The target is a bacterial nucleotidyltransferase, or possibly one domain of it. Its site spans helices, strands and loops, with two hydrophobic patches and a polar, acidic stretch of strand.

Target sequence: MKIHIDKKALAEFCRRHRIRKLAFFGSVLRDDFGPASDVDVLVEFESGARVGLIRLAGIENELSELLGRKVDLNTPGCLSPYFRDEVLREAEVVHEQA

Starting nanobody (VHH): EVQLVESGGGLVQAGGSLRLSCAASGFIFRLKDMTWYRQAPGKEREWVAAILISGYAGYADSVKGRFTISRDNSKNTVYLQMNSLKPEDTAVYYCNVEERIDADSVREYWGQGTQVTVSS

Folding the sequences together gives this model.
């Protein structure tokens, strides 16, 4: 992981937004992560949480502030089915509800 | 109106290279993930490569190490650099964009495709 993560603050953020699972993927996990790199994040919301585009954008901005880097927020349902499996295999889960 | 126009296809010898382009309009390009698919005659359309708005790229196993997807947000264009081409790469190549509707669903748009033919 090429950034520092306050796991307590992240867990509180996830609980506030009803995020069941949050993972990082992409360059933040590799040596090619640079100062201009965005942070690729995959989130799964709790069952029954209906999250529209405006709320998604707000969550993305808040997480960007929390991490101090621009976040590109992704969900499994919005990734291409074939690409989603590769992302899920690579991703590093940093928060998951029990 | 979303429009995707592929170009750069053609006939090439095995081992050769081609660069495909997909010019996009009708949406905010820098805010969308872009995908290449291909379809050979008599076969189902298959995923080739995708590039996220972050620049993160993924590839099908059959093309890894030979193909590179890239994007130029100033030109609203996604590219597919295809090297070490094989006859098995012969197909119509399609550009695809997915528009998010909410956290769980997308709407897909397709270009008309560009033909790539690799002779042995």
């Amino acid at each position: 992981m090429k950034i520092h993560i306050d796991k307590k603050a992240l867990a509180e953020f996830c609980r506030r937004h009803r995020i069941r699972k949050l993972a990082f993927f992409g360059s933040v996990l590799r040596d090619d992560f640079g100062p201009a790199s965005d942070v690729d994040v995959l989130v799964e919301f709790e069952s029954g949480a209906r999250v529209g585009l405006i709320r998604l954008a707000g969550i993305e901005n808040e997480l960007s502030e929390l991490l101090g880097r621009k976040v590109d927020l992704n969900t499994p349902g919005c990734l291409s089915p074939y690409f989603r499996d590769e992302v899920l295999r690579e991703a590093e889960v940093v928060h998951e509800q029990a | 109106e979303v429009q995707l126009v592929e170009s750069g296809g053609g006939l090439v010898q095995a081992g050769g290279s081609l660069r495909l382009s997909c010019a996009a309009s009708g949406f905010i390009f820098r805010l969308k993930d872009m995908t290449w698919y291909r379809q050979a005659p008599g076969k189902e359309r298959e995923w080739v490569a995708a590039i996220l708005i972050s620049g993160y790229a993924g590839y099908a196993d059959s093309v890894k190490g030979r193909f590179t997807i890239s994007r130029d947000n100033s030109k609203n264009t996604v590219y597919l650099q295809m090297n070490s081409l094989k006859p098995e790469d012969t197909a119509v190549y399609y550009c695809n964009v997915e528009e998010r509707i909410d956290a769980d669903s997308v709407r897909e748009y397709w270009g008309q495709g560009t033909q790539v033919t690799v002779s042995s």

Nothing was measured at the bench: the structures and the verdict on every replacement all came from computation. Numbering runs sequentially along each chain and follows no antibody scheme. Each mutant was made from, and compared with, the best design so far, the incumbent.

At the start, binder W47, A50, L52 and Y56 gathered around target F83, while binder S54 hydrogen-bonded to target D40. In CDR3, R100 bonded to target L73 and N74, and binder A103 sat against target F45, V51 and L56.

The status of A103S was improved predicted affinity over the starting design. Serine kept alanine's packing and its backbone bonds to target V51 and T75, and its hydroxyl added a hydrogen bond to the V51 backbone. Binder D104 also settled against target R50. A small polar group probably suits this patch because main chain is accessible beside the hydrophobic side chains. This mutant became the incumbent.

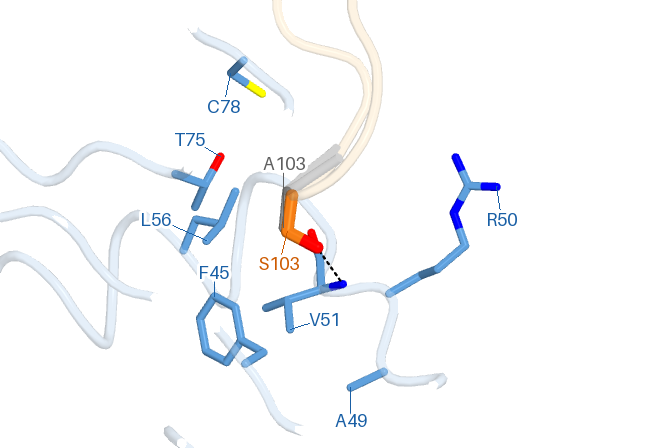
A103S beside target F45, V51, L56 and T75, with the old side chain gray, the new one orange and target residues blue. Only one of the repeated predictions is pictured each time, with dashes for its possible hydrogen bonds; some don't hold up in repeat predictions, and the text doesn't count them.

The bottom line on Y59K+I101P was much poorer predicted binding. Y59 in CDR2 had only grazed target E86, and I101 in CDR3 only grazed target L53. The mutant could not be placed reliably, and such slight contacts do not explain why.

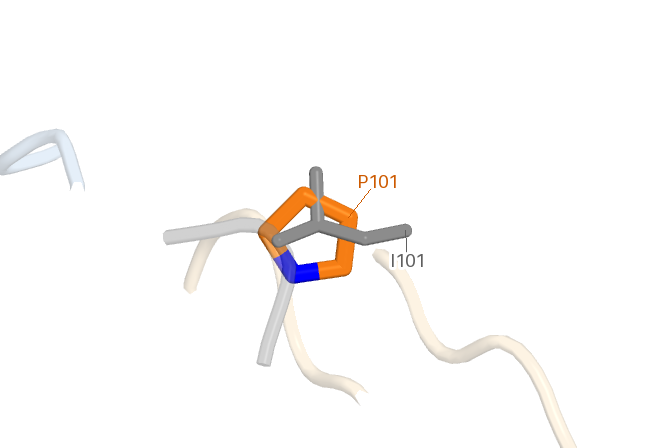
I101P laid onto the earlier pose, with no target residue close enough to draw.

Binding was modelled for Y56L+S105F, which hurt it badly and left the pose uncertain. Y56 in CDR2 had lain against target F25, G26 and F83 and hydrogen-bonded to E90; leucine offers neither the ring nor the hydroxyl. Phenylalanine also added bulk where CDR3 skimmed target R50, G77 and C78, so either replacement could be responsible.

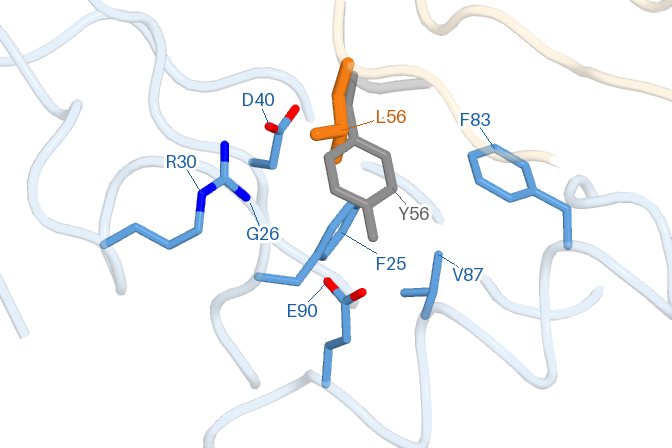
Y56L laid onto the earlier pose, among target F25, G26, F83 and E90.

For S54K+D102E, predicted affinity fell far below the incumbent's, and no dependable pose emerged. S54 in CDR2 had fitted against target D40 and D72, where lysine may be too long despite its favorable charge. Glutamate kept the charge behind the salt bridge from binder D102 to target R50, but changed its reach.

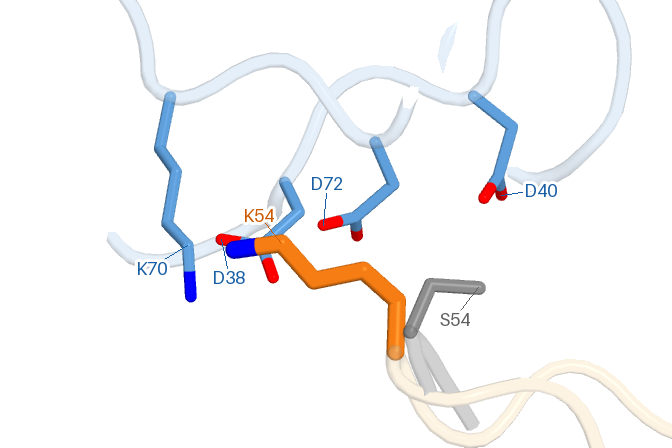
S54K laid onto the earlier pose, near target D38, D40, K70 and D72.

S54G+Y59N came down to much poorer predicted binding, without a trustworthy pose. Glycine removed the hydroxyl that bonded to target D40 and may have loosened CDR2. Asparagine replaced a ring with little target contact, though its share of the loss cannot be separated.

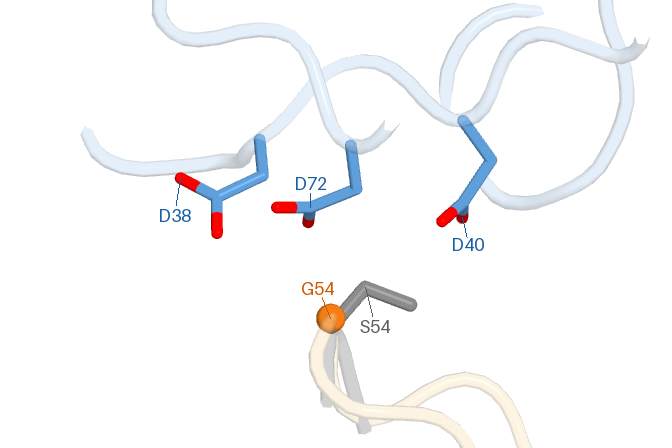
S54G laid onto the earlier pose, near target D38, D40 and D72.

When D102G+S103A was evaluated, it hurt predicted binding, and the placement became uncertain. These CDR3 replacements removed both the acid paired with target R50 and the hydroxyl bonded to target V51. Alanine had already proved the less favored residue at binder position 103, so the cost of glycine is unclear.

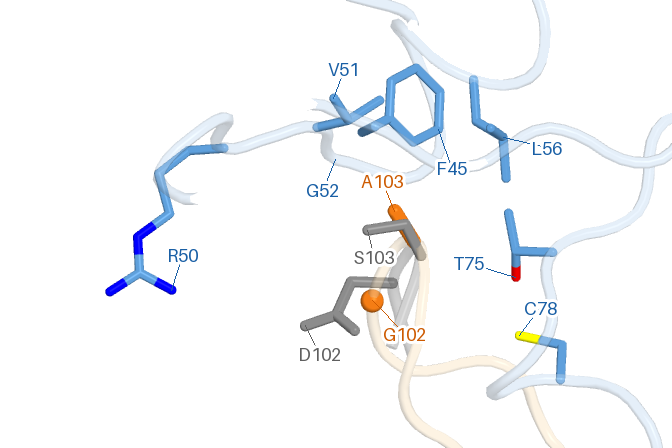
D102G+S103A beside target F45, R50, V51 and L56.

S103E+S105W left predicted affinity greatly diminished, with no reliable pose. Glutamate put a long, charged side chain where serine had nestled against target F45, V51 and L56, plausibly a poor match. Tryptophan, at a lightly touching CDR3 position, may have added crowding.

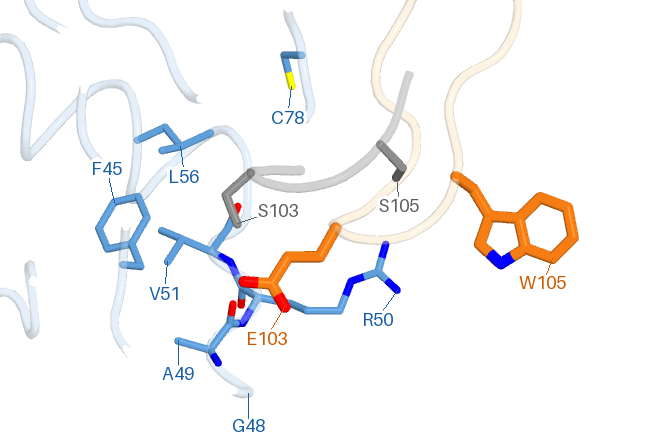
S103E+S105W laid onto the earlier pose, near target F45, R50, V51 and C78.

The verdict on R100W was much poorer predicted binding. This CDR3 arginine had hydrogen-bonded to target N74 and the L73 backbone while resting on C78. A rigid indole presumably could not reproduce that flexible, polar reach, and this replacement alone sufficed to leave the pose in doubt.

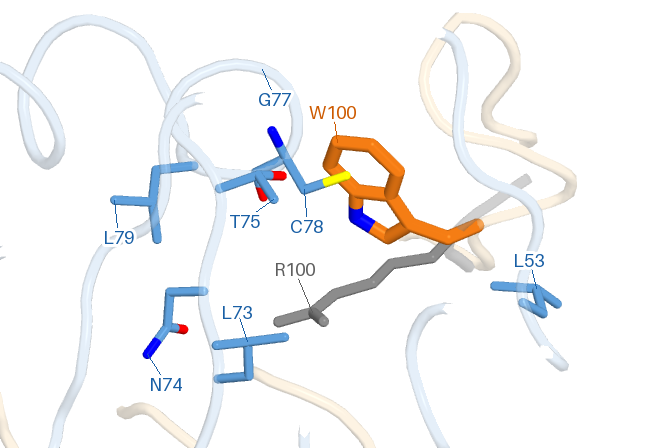
R100W laid onto the earlier pose, near target L73, N74 and C78.

Binding was computed for Y56E, which hurt it severely and gave no convincing pose. Glutamate took the aromatic ring away from target F25 and F83 and would face target E90 with a like charge. Both probably mattered, and here binder position 56 alone was responsible.

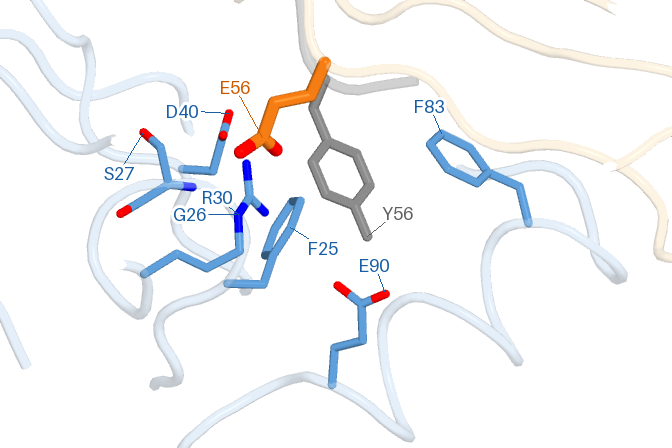
Y56E laid onto the earlier pose, among target F25, G26, F83 and E90.

With D33E+D104E, predicted affinity improved greatly over the incumbent. D33 in CDR1 had scarcely reached target N74, whereas the longer E33 hydrogen-bonded to both backbone and side chain of target S80 and packed against S80 and F83. In CDR3, E104 still touched target R50 but lost the salt bridge. Elsewhere, binder K32 gained a salt bridge to target D72 and a bond to the L73 backbone, and binder Y56 reached target V87. The contacts point toward E33, although it was not tested alone. Both replacements were carried forward.

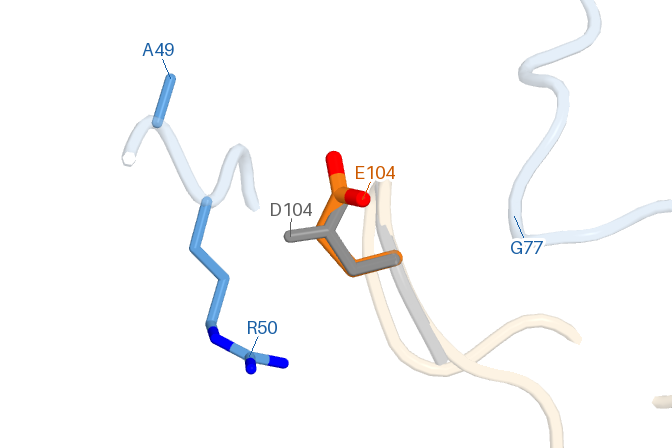
D104E beside target A49, R50 and G77.

The bottom line on S54T+E104K was far weaker predicted binding, with an unresolved pose. Threonine kept a hydroxyl but added a branch in what may be a tight space by target D40 and D72. Lysine brought a positive charge beside target R50, where repulsion would be expected.

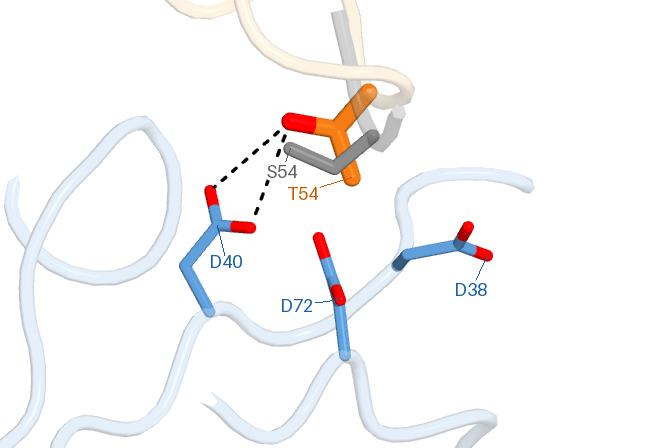
S54T beside target D38, D40 and D72.

Binding was modelled for F29Q+K32Q, both in CDR1, which helped it. F29 had made no steady contact, but Q29 packed against target L53, as binder R30 now did too. Q32 traded lysine's bonds to target D72 and L73 for a hydrogen bond to N74 and packing on C78. Binder E33 and R100 lost packing on target S80 and L56, respectively, but the broader CDR1 contact apparently outweighed the losses. This mutant became the incumbent.

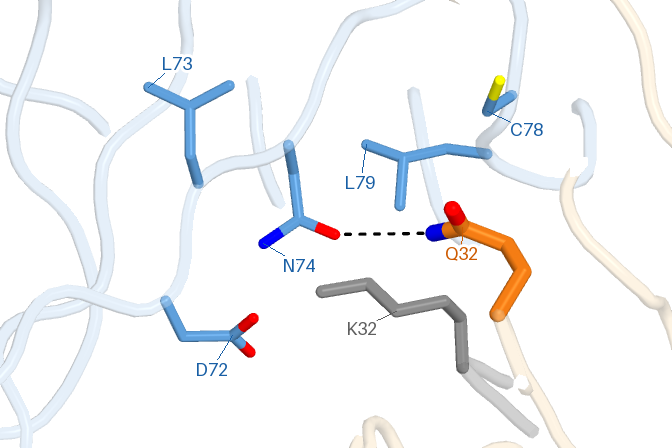
K32Q among target D72, L73, N74 and C78.

The status of I51W+D102Y was sharply diminished predicted affinity, without a credible pose. Tyrosine could not keep the salt bridge from binder D102 to target R50. I51 in CDR2 had hardly met target F83, so tryptophan there may instead have disturbed the nanobody's own packing.

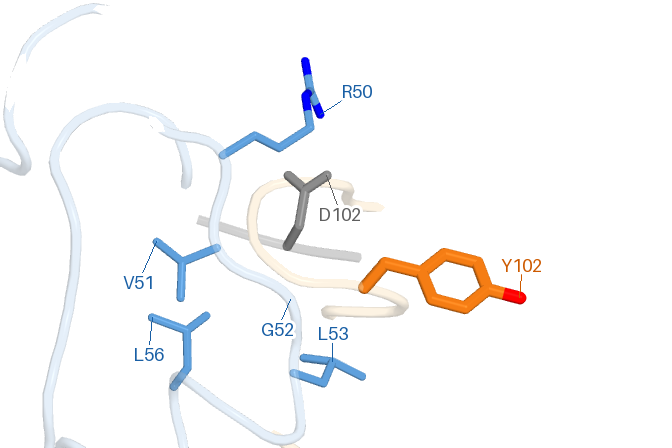
D102Y laid onto the earlier pose, near target R50, V51 and L53.

I51V+I101P amounted to much poorer predicted binding. Valine remained marginal to target F83, while P101 gained a backbone hydrogen bond with target L53 and binder S105 bonded to target R50. However, binder Q29 and R30 came off target L53, and binder Q32 came off target C78. Proline, present in two losing mutants, may have reshaped CDR3 at the expense of CDR1.

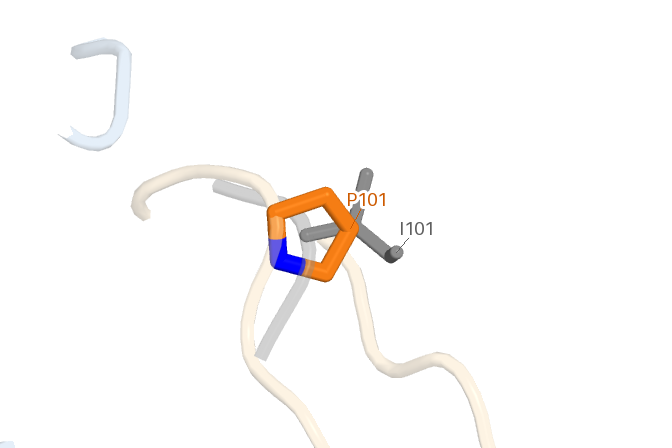
I101P, with no target residue near enough to be shown.

On evaluation, I53L+I101M hurt predicted binding. Binder I53 in CDR2 had packed against target D72, which leucine only brushed, and methionine stayed as peripheral to target L53 as isoleucine had been. Binder E33, S54 and R100 regained contacts, but binder R30 and Q32 lost their packing on target L53 and C78, which perhaps mattered more.

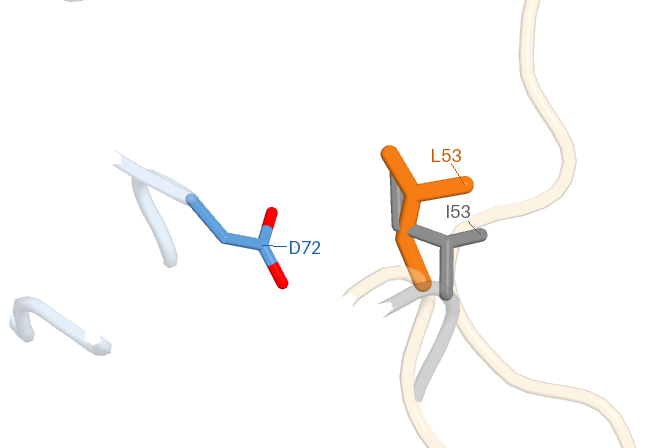
Binder I53L beside target D72.

With L31I, the incumbent's predicted affinity was essentially retained. Neither isomer at this CDR1 position made steady contact with the target, consistent with the lack of effect. The incumbent stayed.

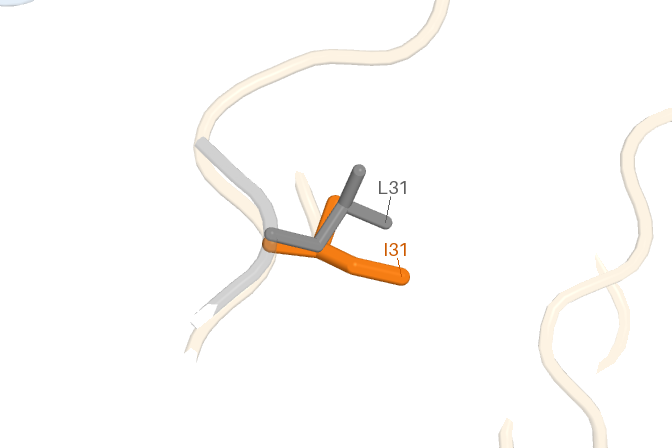
L31I, with no target residue within drawing distance.

The upshot of A57T+E104D was predicted binding about unchanged, and neither replacement was kept. Threonine in CDR2 grazed target F83 just as alanine had. Aspartate restored the salt bridge to target R50 without evident benefit, suggesting that either acid serves at binder position 104.

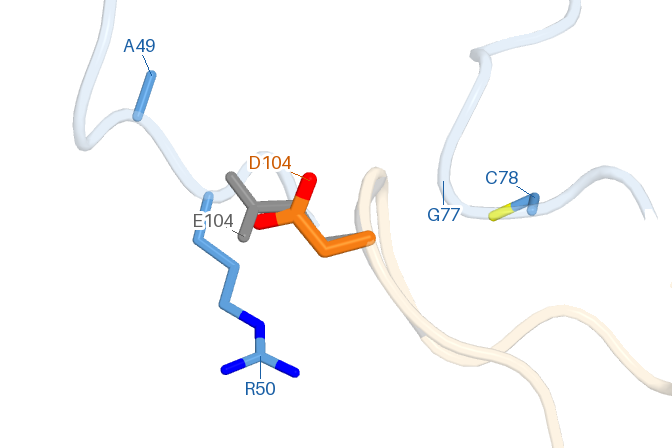
E104D beside target A49, R50, G77 and C78.

Binding was computed for L52I+I53H, which hurt it. In CDR2, isoleucine kept target F25 and F83 but missed L79, and histidine largely withdrew from target D72. Binder Y56 also lost target V87. Gains by binder E33, S54 and S105 apparently did not compensate for the looser fit.

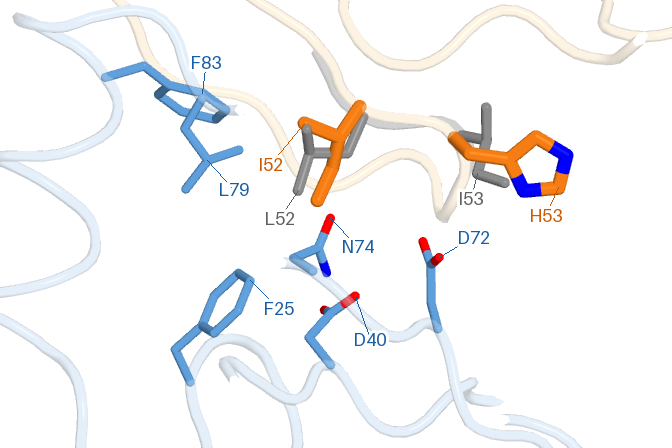
L52I+I53H among target F25, D72, L79 and F83.

For S54D+S103P, predicted affinity was greatly diminished and no secure pose was found. Aspartate would set an acid against target D40 and D72. Proline removed both the hydroxyl and the backbone NH of a residue that had bonded closely to target V51. Either change could account for the loss.

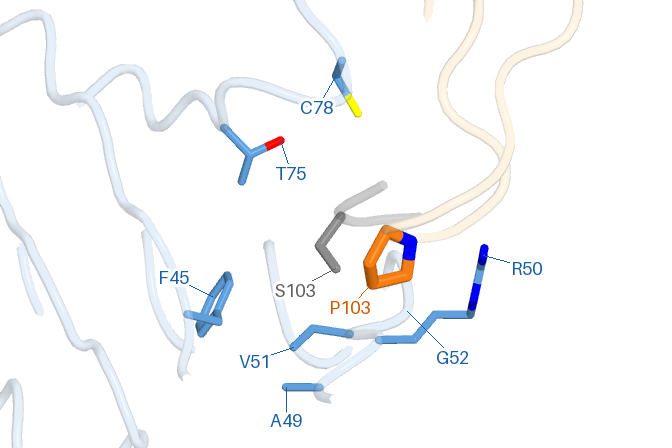
S103P laid onto the earlier pose, near target F45, V51 and T75.

The best design overall was F29Q+K32Q+D33E+A103S+D104E, with a confidently modelled interface and much better predicted binding than the start.

Final sequence: EVQLVESGGGLVQAGGSLRLSCAASGFIQRLQEMTWYRQAPGKEREWVAAILISGYAGYADSVKGRFTISRDNSKNTVYLQMNSLKPEDTAVYYCNVEERIDSESVREYWGQGTQVTVSS

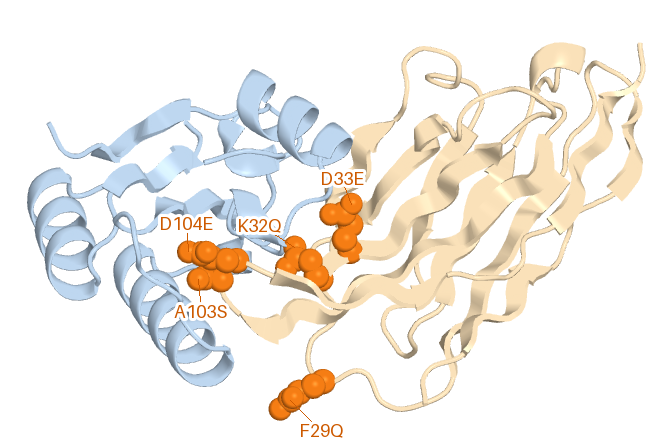
The final complex, with the target pale blue, the binder pale orange and side chains that differ from the start as orange spheres.

The predictions favor a binder that covers the patch around target F83 with hydrophobic and aromatic side chains: W47, A50, L52 and Y56, whose hydroxyl also reaches target E90. Against the acidic target D40 and D72, they favor a small, neutral donor, binder S54, with I53 packing alongside. In CDR1, they favor E33, long enough to bond to target S80, Q32 against target N74 and C78, and Q29 and R30 on target L53, with that arginine also pairing with target E60 and D72. In CDR3, they favor R100 reaching the target L73 backbone, a compact S103 bonded to target V51, and acids at 102 and 104 beside target R50.

They disfavor glutamate at binder position 56 and tryptophan at 100 most directly. On the weaker evidence of paired replacements, they also discourage replacing binder S54 or D102, reshaping L52 and I53, placing proline at 101 or 103, adding bulk at 51, 103 or 105, and putting a positive charge at 104.